The target is a stress-response A/B barrel domain-containing protein from Erysipelotrichaceae.

Target sequence: MIRHVVMWKLKEGVKVESIFPAFKQYLEETAMQMPGVKIDQLSAYPLTTSNMDMILVSTFSDEKQLANYQNHPTHQQATALLKGNVETRSCMDYEINIR

Starting antibody Fv, with its heavy chain (HC) and light chain (LC) each numbered sequentially: VH: QVQLQQPGADLVRPGVSVKLSCKASGYTFTDYPLNWVKQRPGQGLEWIGMIKTDSGETRLSQKFKDKATLTVDKSSSTAYMQLSSPTSEDSAVYYCARDENGLPGFDYWGQGTLVTVSA VL: DIVLTQSPASLTVSLGQRATISCRASKSSSPPRINLVEWYQQKPGQPPKLLIYRTPTLDSGIPARFSGSGSRTDFTLTINPVEADDVATYYCQQYRNMKYTFGGGTKLEIK

A model of the two together, with the target as the first chain:
């Protein structure tokens, strides 16, 4: 199993409310159609102690399904919402063993 | 060869729940979501719901939220739909159908099960 | 839930002519650009058959005389030229908000 964790910092002046609802809808619609793809957490509106604005925690059956998800047209439309609006993107992909 | 095998008919008494089956073969069952579709005689198609075959996660249309329950048995590559409290309005053909390779669209359909609710 | 409205409900054309079937999705606050439609053909006593997915893409083995067009809320299935084998009911479908919806269907008949 693969865990895919991504955090985004939006550029100054960009409102999360203008992006996150559509971003969330696109990612969830894509994941719902893809066995072996699970959104574990997708959150925005961080507490003031945070230095990032949005987080995705997701689990994939294997690297093939991670690639298929990222290349899905609806996922690409979700990432297009971020184009020009993201200051920093941080990502970690790692193997897990789920009981 | 991809196949979704459904029983051809099921006679059901009113109020007695019925469980319809859809046995998949010719592909990896857990790689494709399955959908259920209702069609009354001479009428159009109604989407009932979908199930992710790996996790058992479901989405149902609002109309069928309290009527249908979707499950899977991964070991037998079989999907099930249970109709609760059947009435004459539930008399229809019920199809199972596979989503096409992670994209919207049902590329393979079962032949359908004709459910008849009679006294 | 989304409503798909097909028009006309039935359509009669001559062999070799063009048939045009319309599908209109109810408006939504969500951007509709990514939510395209599928088209199905159903002959009596048979399950539906996928013709077009994610307008305008033809499914494998579907003749080029079938075509899909449109975007946002307005979609069209065109059959040109119509052949005798095309007598069927046609349904549009859309996936949106993790749910599917079918249109009401259009019966195609030949004079």
């Amino acid at each position: 199993m693969i865990r895919h964790v991504v955090m985004w910092k939006l550029k100054e002046g960009v409102k999360v409310e203008s992006i996150f609802p559509a971003f969330k809808q696109y990612l969830e619609e894509t994941a719902m159609q893809m066995p072996g793809v699970k959104i574990d957490q997708l959150s925005a509106y961080p507490l003031t102690t945070s230095n990032m604005d949005m987080i995705l925690v997701s689990t994939f059956s294997d690297e093939k399904q991670l690639a298929n998800y990222q290349n899905h047209p609806t996922h690409q439309q979700a990432t297009a919402l971020l184009k020009g609006n993201v200051e920093t993107r941080s990502c970690m992909d790692y193997e897990i063993n789920i009981r | 060869q991809v196949q979704l095998q459904q029983p051809g008919a099921d006679l059901v008494r009113p109020g007695v729940s019925v469980k319809l089956s859809c046995k998949a073969s010719g592909y990896t069952f857990t790689d494709y979501p399955l959908n259920w579709v209702k069609q009354r005689p001479g009428q159009g198609l109604e989407w009932i719901g979908m199930i992710k075959t790996d996790s058992g996660e479901t989405r149902l249309s609002q109309k069928f939220k309290d009527k249908a329950t979707l499950t899977v048995d991964k070991s037998s590559s079989t999907a099930y739909m249970q109709l609760s409290s059947p009435t004459s309005e539930d008399s229809a053909v019920y199809y199972c159908a596979r989503d096409e390779n992670g994209l919207p669209g049902f590329d393979y359909w079962g032949q359908g099960t004709l459910v008849t609710v009679s006294a | 839930d989304i409503v798909l409205t097909q028009s006309p409900a039935s359509l009669t054309v001559s062999l070799g002519q063009r048939a045009t079937i319309s599908c209109r999705a109810s408006k939504s606050s969500s951007p509709p650009r990514i939510n395209l439609v599928e088209w199905y053909q159903q002959k009596p006593g048979q399950p539906p058959k996928l013709l077009i997915y994610r307008t305008p893409t033809l499914d494998s083995g579907i003749p080029a005389r079938f075509s899909g067009s449109g975007s946002r809320t307005d979609f069209t299935l065109t059959i040109n030229p119509v052949e005798a084998d095309d007598v069927a009911t046609y349904y549009c479908q859309q996936y949106r908000n993790m749910k599917y919806t079918f249109g009401g269907g259009t019966k195609l008949e030949i004079k």

Every structure here, and every conclusion about binding, comes from computational prediction rather than measurement.

Is HC Gly102 to Asn bad news for predicted binding?

Result: No, neither good nor bad. In CDR-H3, the glycine backbone hydrogen-bonds to target His72. Asparagine keeps that bond, rests against target Met34 and adds a hydrogen bond to target Gln65. Extra contacts need not bring a net gain, and the starting sequence remains the working design.

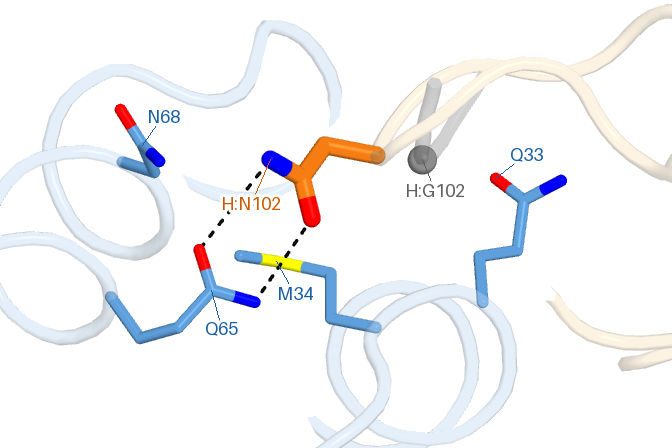
HC Gly102 to Asn near target Gln33, Met34, Gln65 and Asn68, with the old side chain gray, the new one orange and target residues blue. Throughout, dashed lines are the polar contacts of just the one model drawn; the description keeps to bonds found in a majority of the models.

Gain, loss or no change in predicted binding from LC Tyr95 to Phe?

Result: Loss. This CDR-L3 tyrosine lies against target Glu29 and Gln33 and hydrogen-bonds to the Glu29 backbone. Phenylalanine lacks the hydroxyl needed for that bond, which may be why the variant has no dependable binding pose. Tyrosine stays.

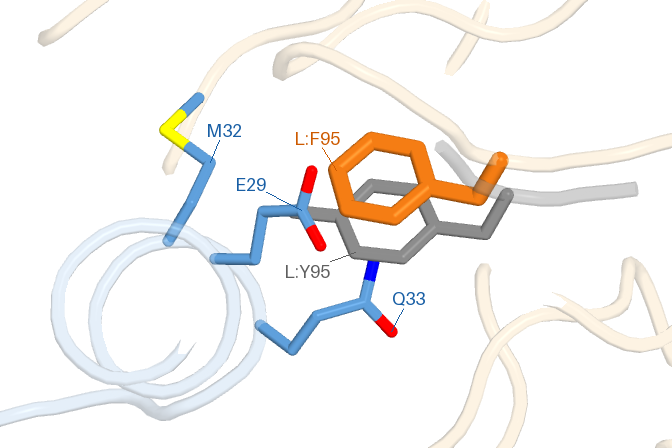
LC Tyr95 to Phe beside target Glu29, Met32 and Gln33.

What is the computed verdict on HC Asp31 to Thr: a help, a hindrance or neither?

Result: Neither, really. Both side chains only graze target Pro35 from CDR-H1, so the charge here probably matters little. The working design keeps aspartate.

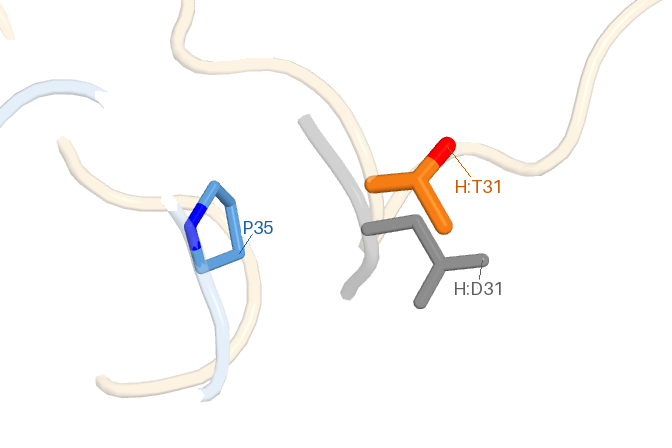
HC Asp31 to Thr beside target Pro35.

Is LC Met98 to Phe predicted to make the binder stickier?

Result: Yes, likely stickier. Both residues reach from CDR-L3 to Glu28, Glu29 and Met32 on a target helix. The broad, rigid ring may cover this patch better than flexible methionine. Elsewhere, HC Lys52 gains contact with target Pro35, while LC Ile34 loses touch with target Gln77. This variant becomes the working design.

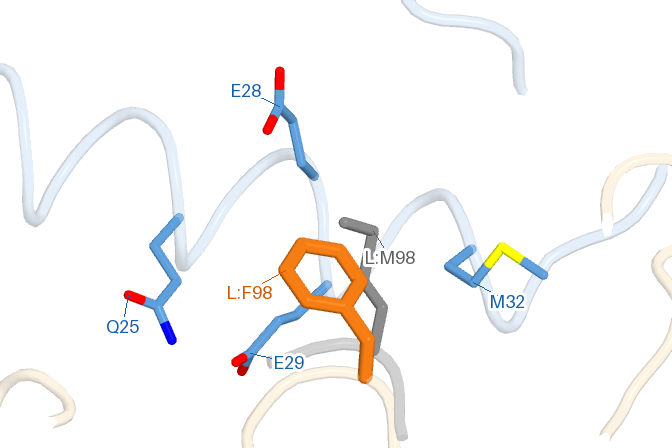
LC Met98 to Phe with target Gln25, Glu28, Glu29 and Met32.

Going by the predictions, would I regret ordering LC Tyr95 to Thr?

Result: Probably; binding gets far worse, and no reliable pose emerges. Threonine has a hydroxyl, but it is presumably too short to reach the target's Glu29 backbone, and it has no ring to lay against Glu29 and Gln33. The substitution is dropped.

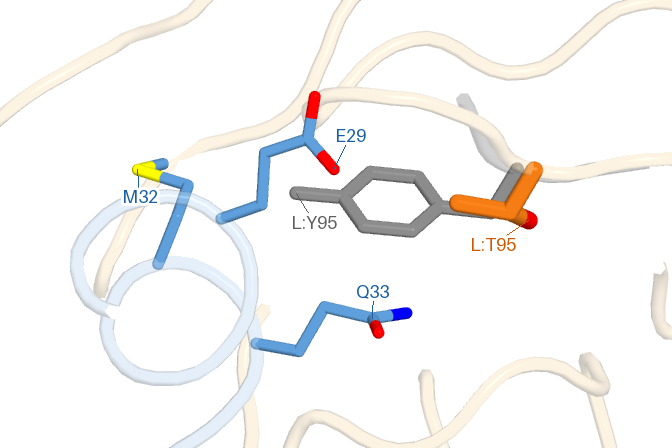
LC Tyr95 to Thr, overlaid on the earlier pose, with target Glu29, Met32 and Gln33.

Does HC Asn101 to Leu spell bad news for modelled binding?

Result: Yes, it's bad news. In the working design, this CDR-H3 asparagine touches target Met34 and hydrogen-bonds to target Gln65 and the Pro35 backbone. Leucine is similar in size, but its side chain cannot form those bonds and only brushes target Asn68. Neighboring HC Gly102 also loses a backbone bond to target Gln33. The site appears to need a polar group, and asparagine is kept.

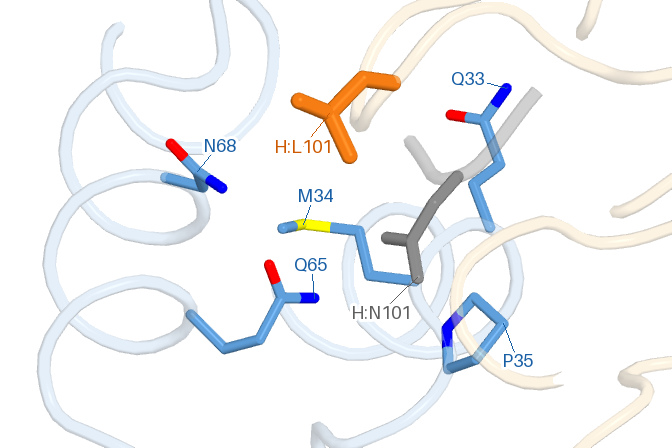
HC Asn101 to Leu among target Gln33, Met34, Pro35, Gln65 and Asn68.

HC Lys52 to Ser: a predicted gain, a loss or no change?

Result: A large loss, leaving no trustworthy pose. From CDR-H2, lysine contacts target Met32 and Pro35 and hydrogen-bonds to the backbone of target Ala31 and Val37. Its long chain and terminal amine suit a site where backbone oxygens lie beyond nonpolar residues. Serine probably cannot span the distance, so lysine remains.

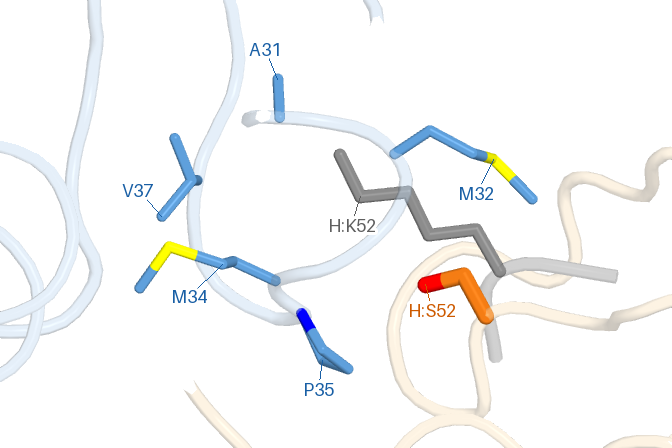
HC Lys52 to Ser with target Ala31, Met32, Met34, Pro35 and Val37.

Is HC Pro104 to His a help, a hindrance or neither for computed binding?

Result: A help. Proline touches target Gln33, whereas histidine makes no consistent target contact, so its own contacts do not explain the gain. Replacing proline may let CDR-H3 settle differently. HC Leu103 now meets target His72 and LC Leu36 meets target Pro73, although HC Asn101 and Gly102 lose their bonds to the backbone of target Pro35 and Gln33, respectively. Histidine joins LC Phe98 in the working design.

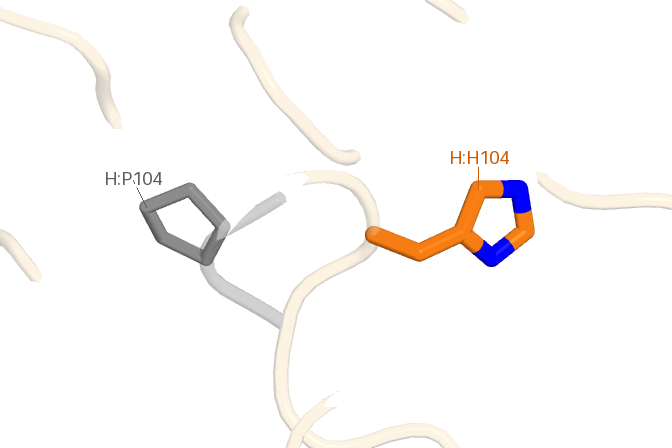
HC Pro104 to His, with the old binder overlaid on the new pose and no target residue near enough to draw.

With LC Phe98 and HC His104 in place, is LC Tyr95 to Phe expected to make the binder stickier?

Result: No, likely less sticky. This time the ring visibly keeps its place against target Glu29 and Gln33, but the hydrogen bond to the Glu29 backbone is gone. HC Gly102 also loses its bond to target His72. The hydroxyl seems to supply something that packing alone cannot, and tyrosine is retained.

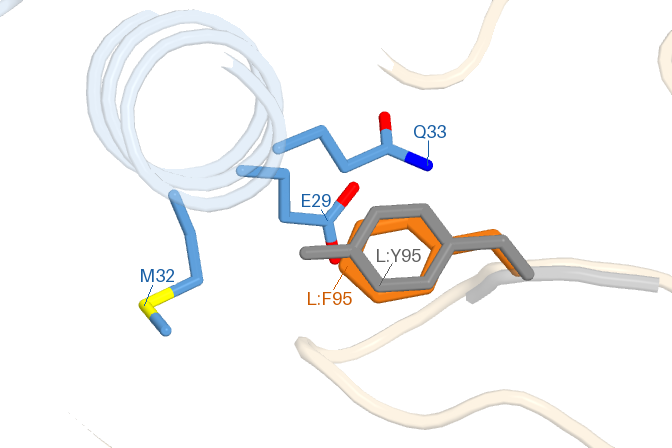
LC Tyr95 to Phe next to target Glu29, Met32 and Gln33.

On that same working design, is LC Tyr95 to Thr an order the predictions would have me regret?

Result: Probably; binding is again far worse, with no convincing pose. Read alongside phenylalanine, this suggests that the site around target Glu29 and Gln33 needs both the ring and the hydroxyl at its tip. Tyrosine stays.

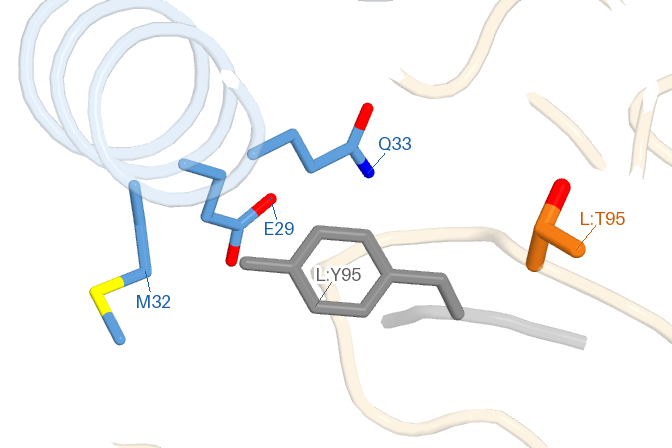
LC Tyr95 to Thr near target Glu29, Met32 and Gln33.

May I ask whether LC Arg33 to Gln is bad news for predicted binding?

Result: No, neither good nor bad. This CDR-L1 arginine leans on target Tyr26 and forms a salt bridge with target Glu29. Glutamine keeps the Tyr26 contact and hydrogen-bonds to Glu29 instead, so a neutral polar partner seems sufficient. The working design keeps arginine.

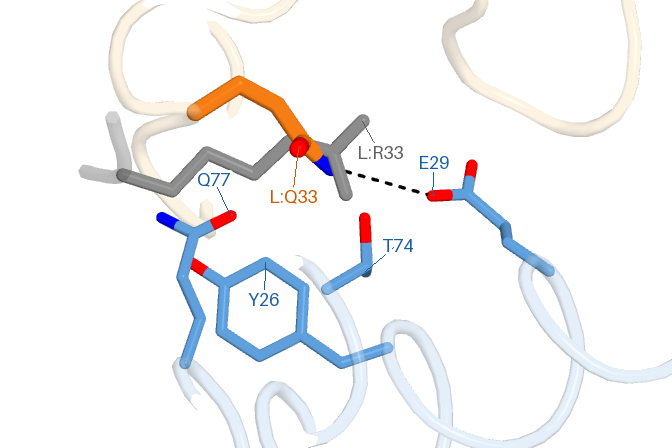
LC Arg33 to Gln with target Tyr26, Glu29, Thr74 and Gln77.

Does the model show gain, loss or no change from LC Pro31 to Val?

Result: A large loss. Proline sits against target Ala22, and with valine the binder finds no credible pose. Since valine is also small and nonpolar, the likelier cause is the loss of proline's backbone constraint, which may shape CDR-L1. Proline is kept.

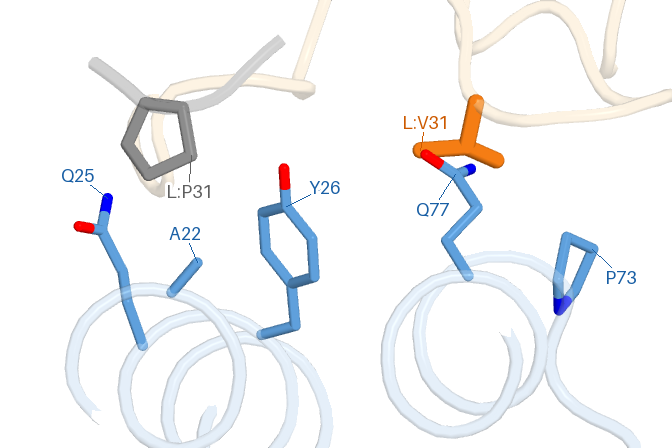
LC Pro31 to Val, overlaid on the earlier pose, with target Ala22, Gln25, Tyr26, Pro73 and Gln77.

And the predicted verdict on HC Leu103 to Phe: help, hindrance or neither?

Result: Neither, really. Leucine contacts target His72, and the larger ring extends this to target Asn68, Asn71 and Pro73. There appears to be room beside CDR-H3 but little reward for filling it, so leucine stays.

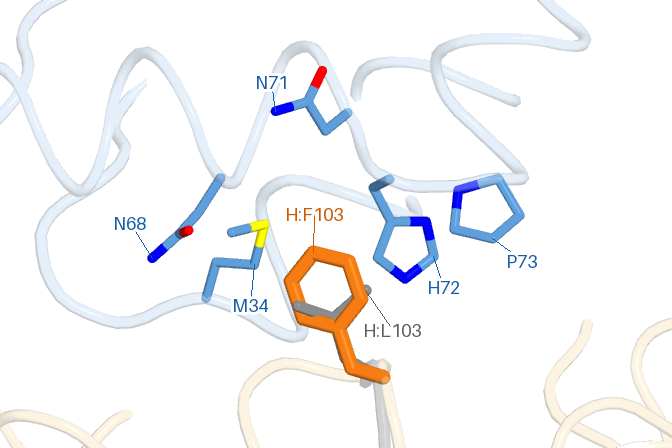
HC Leu103 to Phe among target Met34, Asn68, Asn71, His72 and Pro73.

Should HC Arg59 to Asn make the binder stickier, according to the model?

Result: No, likely less sticky. Both residues touch target Met32 from CDR-H2, so the local contact does not explain the decline. Farther away, LC Arg33 loses its Tyr26 contact and Glu29 salt bridge on the target, and LC Ile34 loses a backbone bond to target Gln77. The longer arginine may help set the angle of the whole Fv, and it is retained.

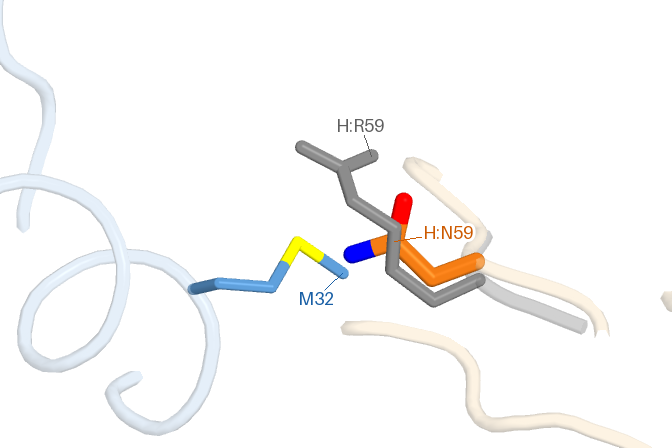
HC Arg59 to Asn beside target Met32.

Would I regret ordering LC Phe98 to Pro, as far as computed binding goes?

Result: Probably; binding gets far worse, and no pose can be relied on. Methionine and phenylalanine both reach target Glu28, Glu29 and Met32. Proline is likely too compact to cover them and may also distort CDR-L3. Phenylalanine remains.

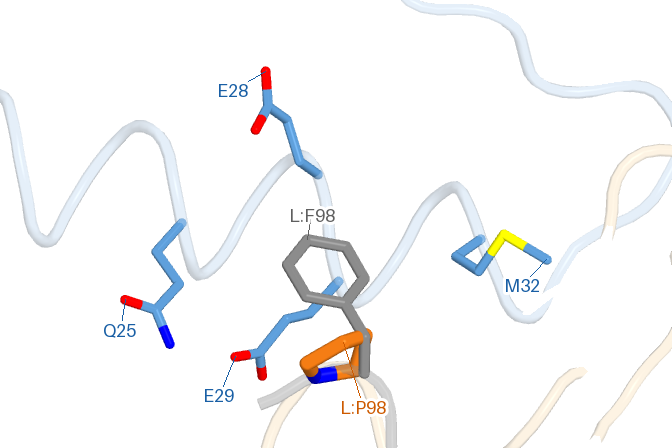
LC Phe98 to Pro, overlaid on the earlier pose, with target Gln25, Glu28, Glu29 and Met32.

Is HC Pro33 to Val bad news for predicted binding?

Result: No, it's very good news. In the working design, this CDR-H1 proline touches only target Pro35, while valine contacts both Pro35 and Gln33. Its branched side chain may fit better, or its freer backbone may let the loop adjust. Other contacts shift too: LC Pro32 and Arg33 gain hydrogen bonds to target Gln77 and Thr74, respectively, while HC Gly102 loses its bond to target His72. Valine enters the working design.

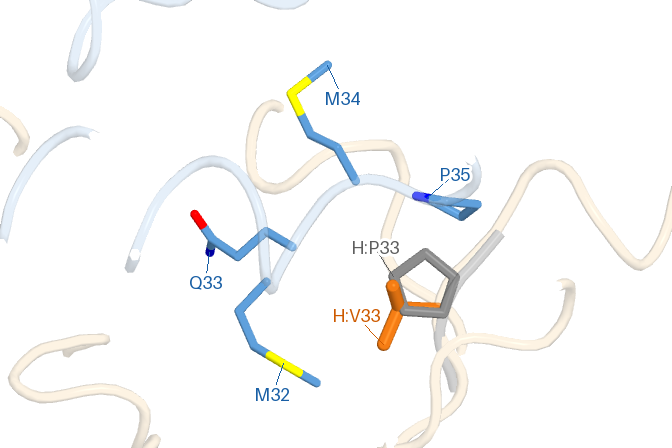
HC Pro33 to Val with target Met32, Gln33, Met34 and Pro35.

The best design overall combines LC Met98 to Phe, HC Pro104 to His and HC Pro33 to Val. It is predicted to bind far better than the start, with a confidently modelled interface.

Its sequence is: VH: QVQLQQPGADLVRPGVSVKLSCKASGYTFTDYVLNWVKQRPGQGLEWIGMIKTDSGETRLSQKFKDKATLTVDKSSSTAYMQLSSPTSEDSAVYYCARDENGLHGFDYWGQGTLVTVSA VL: DIVLTQSPASLTVSLGQRATISCRASKSSSPPRINLVEWYQQKPGQPPKLLIYRTPTLDSGIPARFSGSGSRTDFTLTINPVEADDVATYYCQQYRNFKYTFGGGTKLEIK

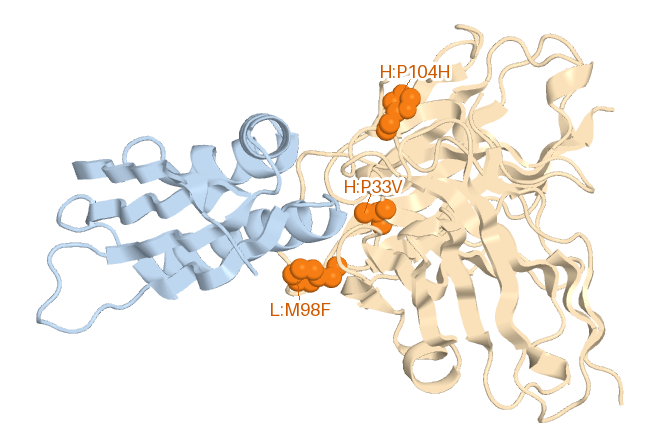
The whole final complex, with the target pale blue, the binder pale orange and the side chains that differ from the start as orange spheres.

The predictions favor a binder that covers the target's helical stretch from Ala22 to Gln33 and the loop after it, while bonding to exposed backbone. That means tyrosine at LC 95 for the backbone of target Glu29, a long hydrogen-bond donor such as lysine at HC 52 for the backbone of target Ala31, Met34 and Val37, and a polar amide at HC 101 for target Gln65. For packing, they favor an aromatic ring at LC 98 over target Glu28, Glu29 and Met32, valine at HC 33 against target Gln33 and Pro35, and arginine at HC 59 beside target Met32. HC Met50, Asp54 and Glu57 and LC Asn97 and Tyr100 also contribute contacts, but were never varied.

Proline has to be judged site by site: the predictions prefer it at LC 31, but favor histidine at HC 104, valine at HC 33 and phenylalanine at LC 98. The substitutions tried at HC 31, 102 and 103 and LC 33 make little computed difference, even when they add contacts. The changes to avoid are shortening LC Tyr95, HC Lys52 or HC Arg59, and removing the polar groups of LC Tyr95 or HC Asn101.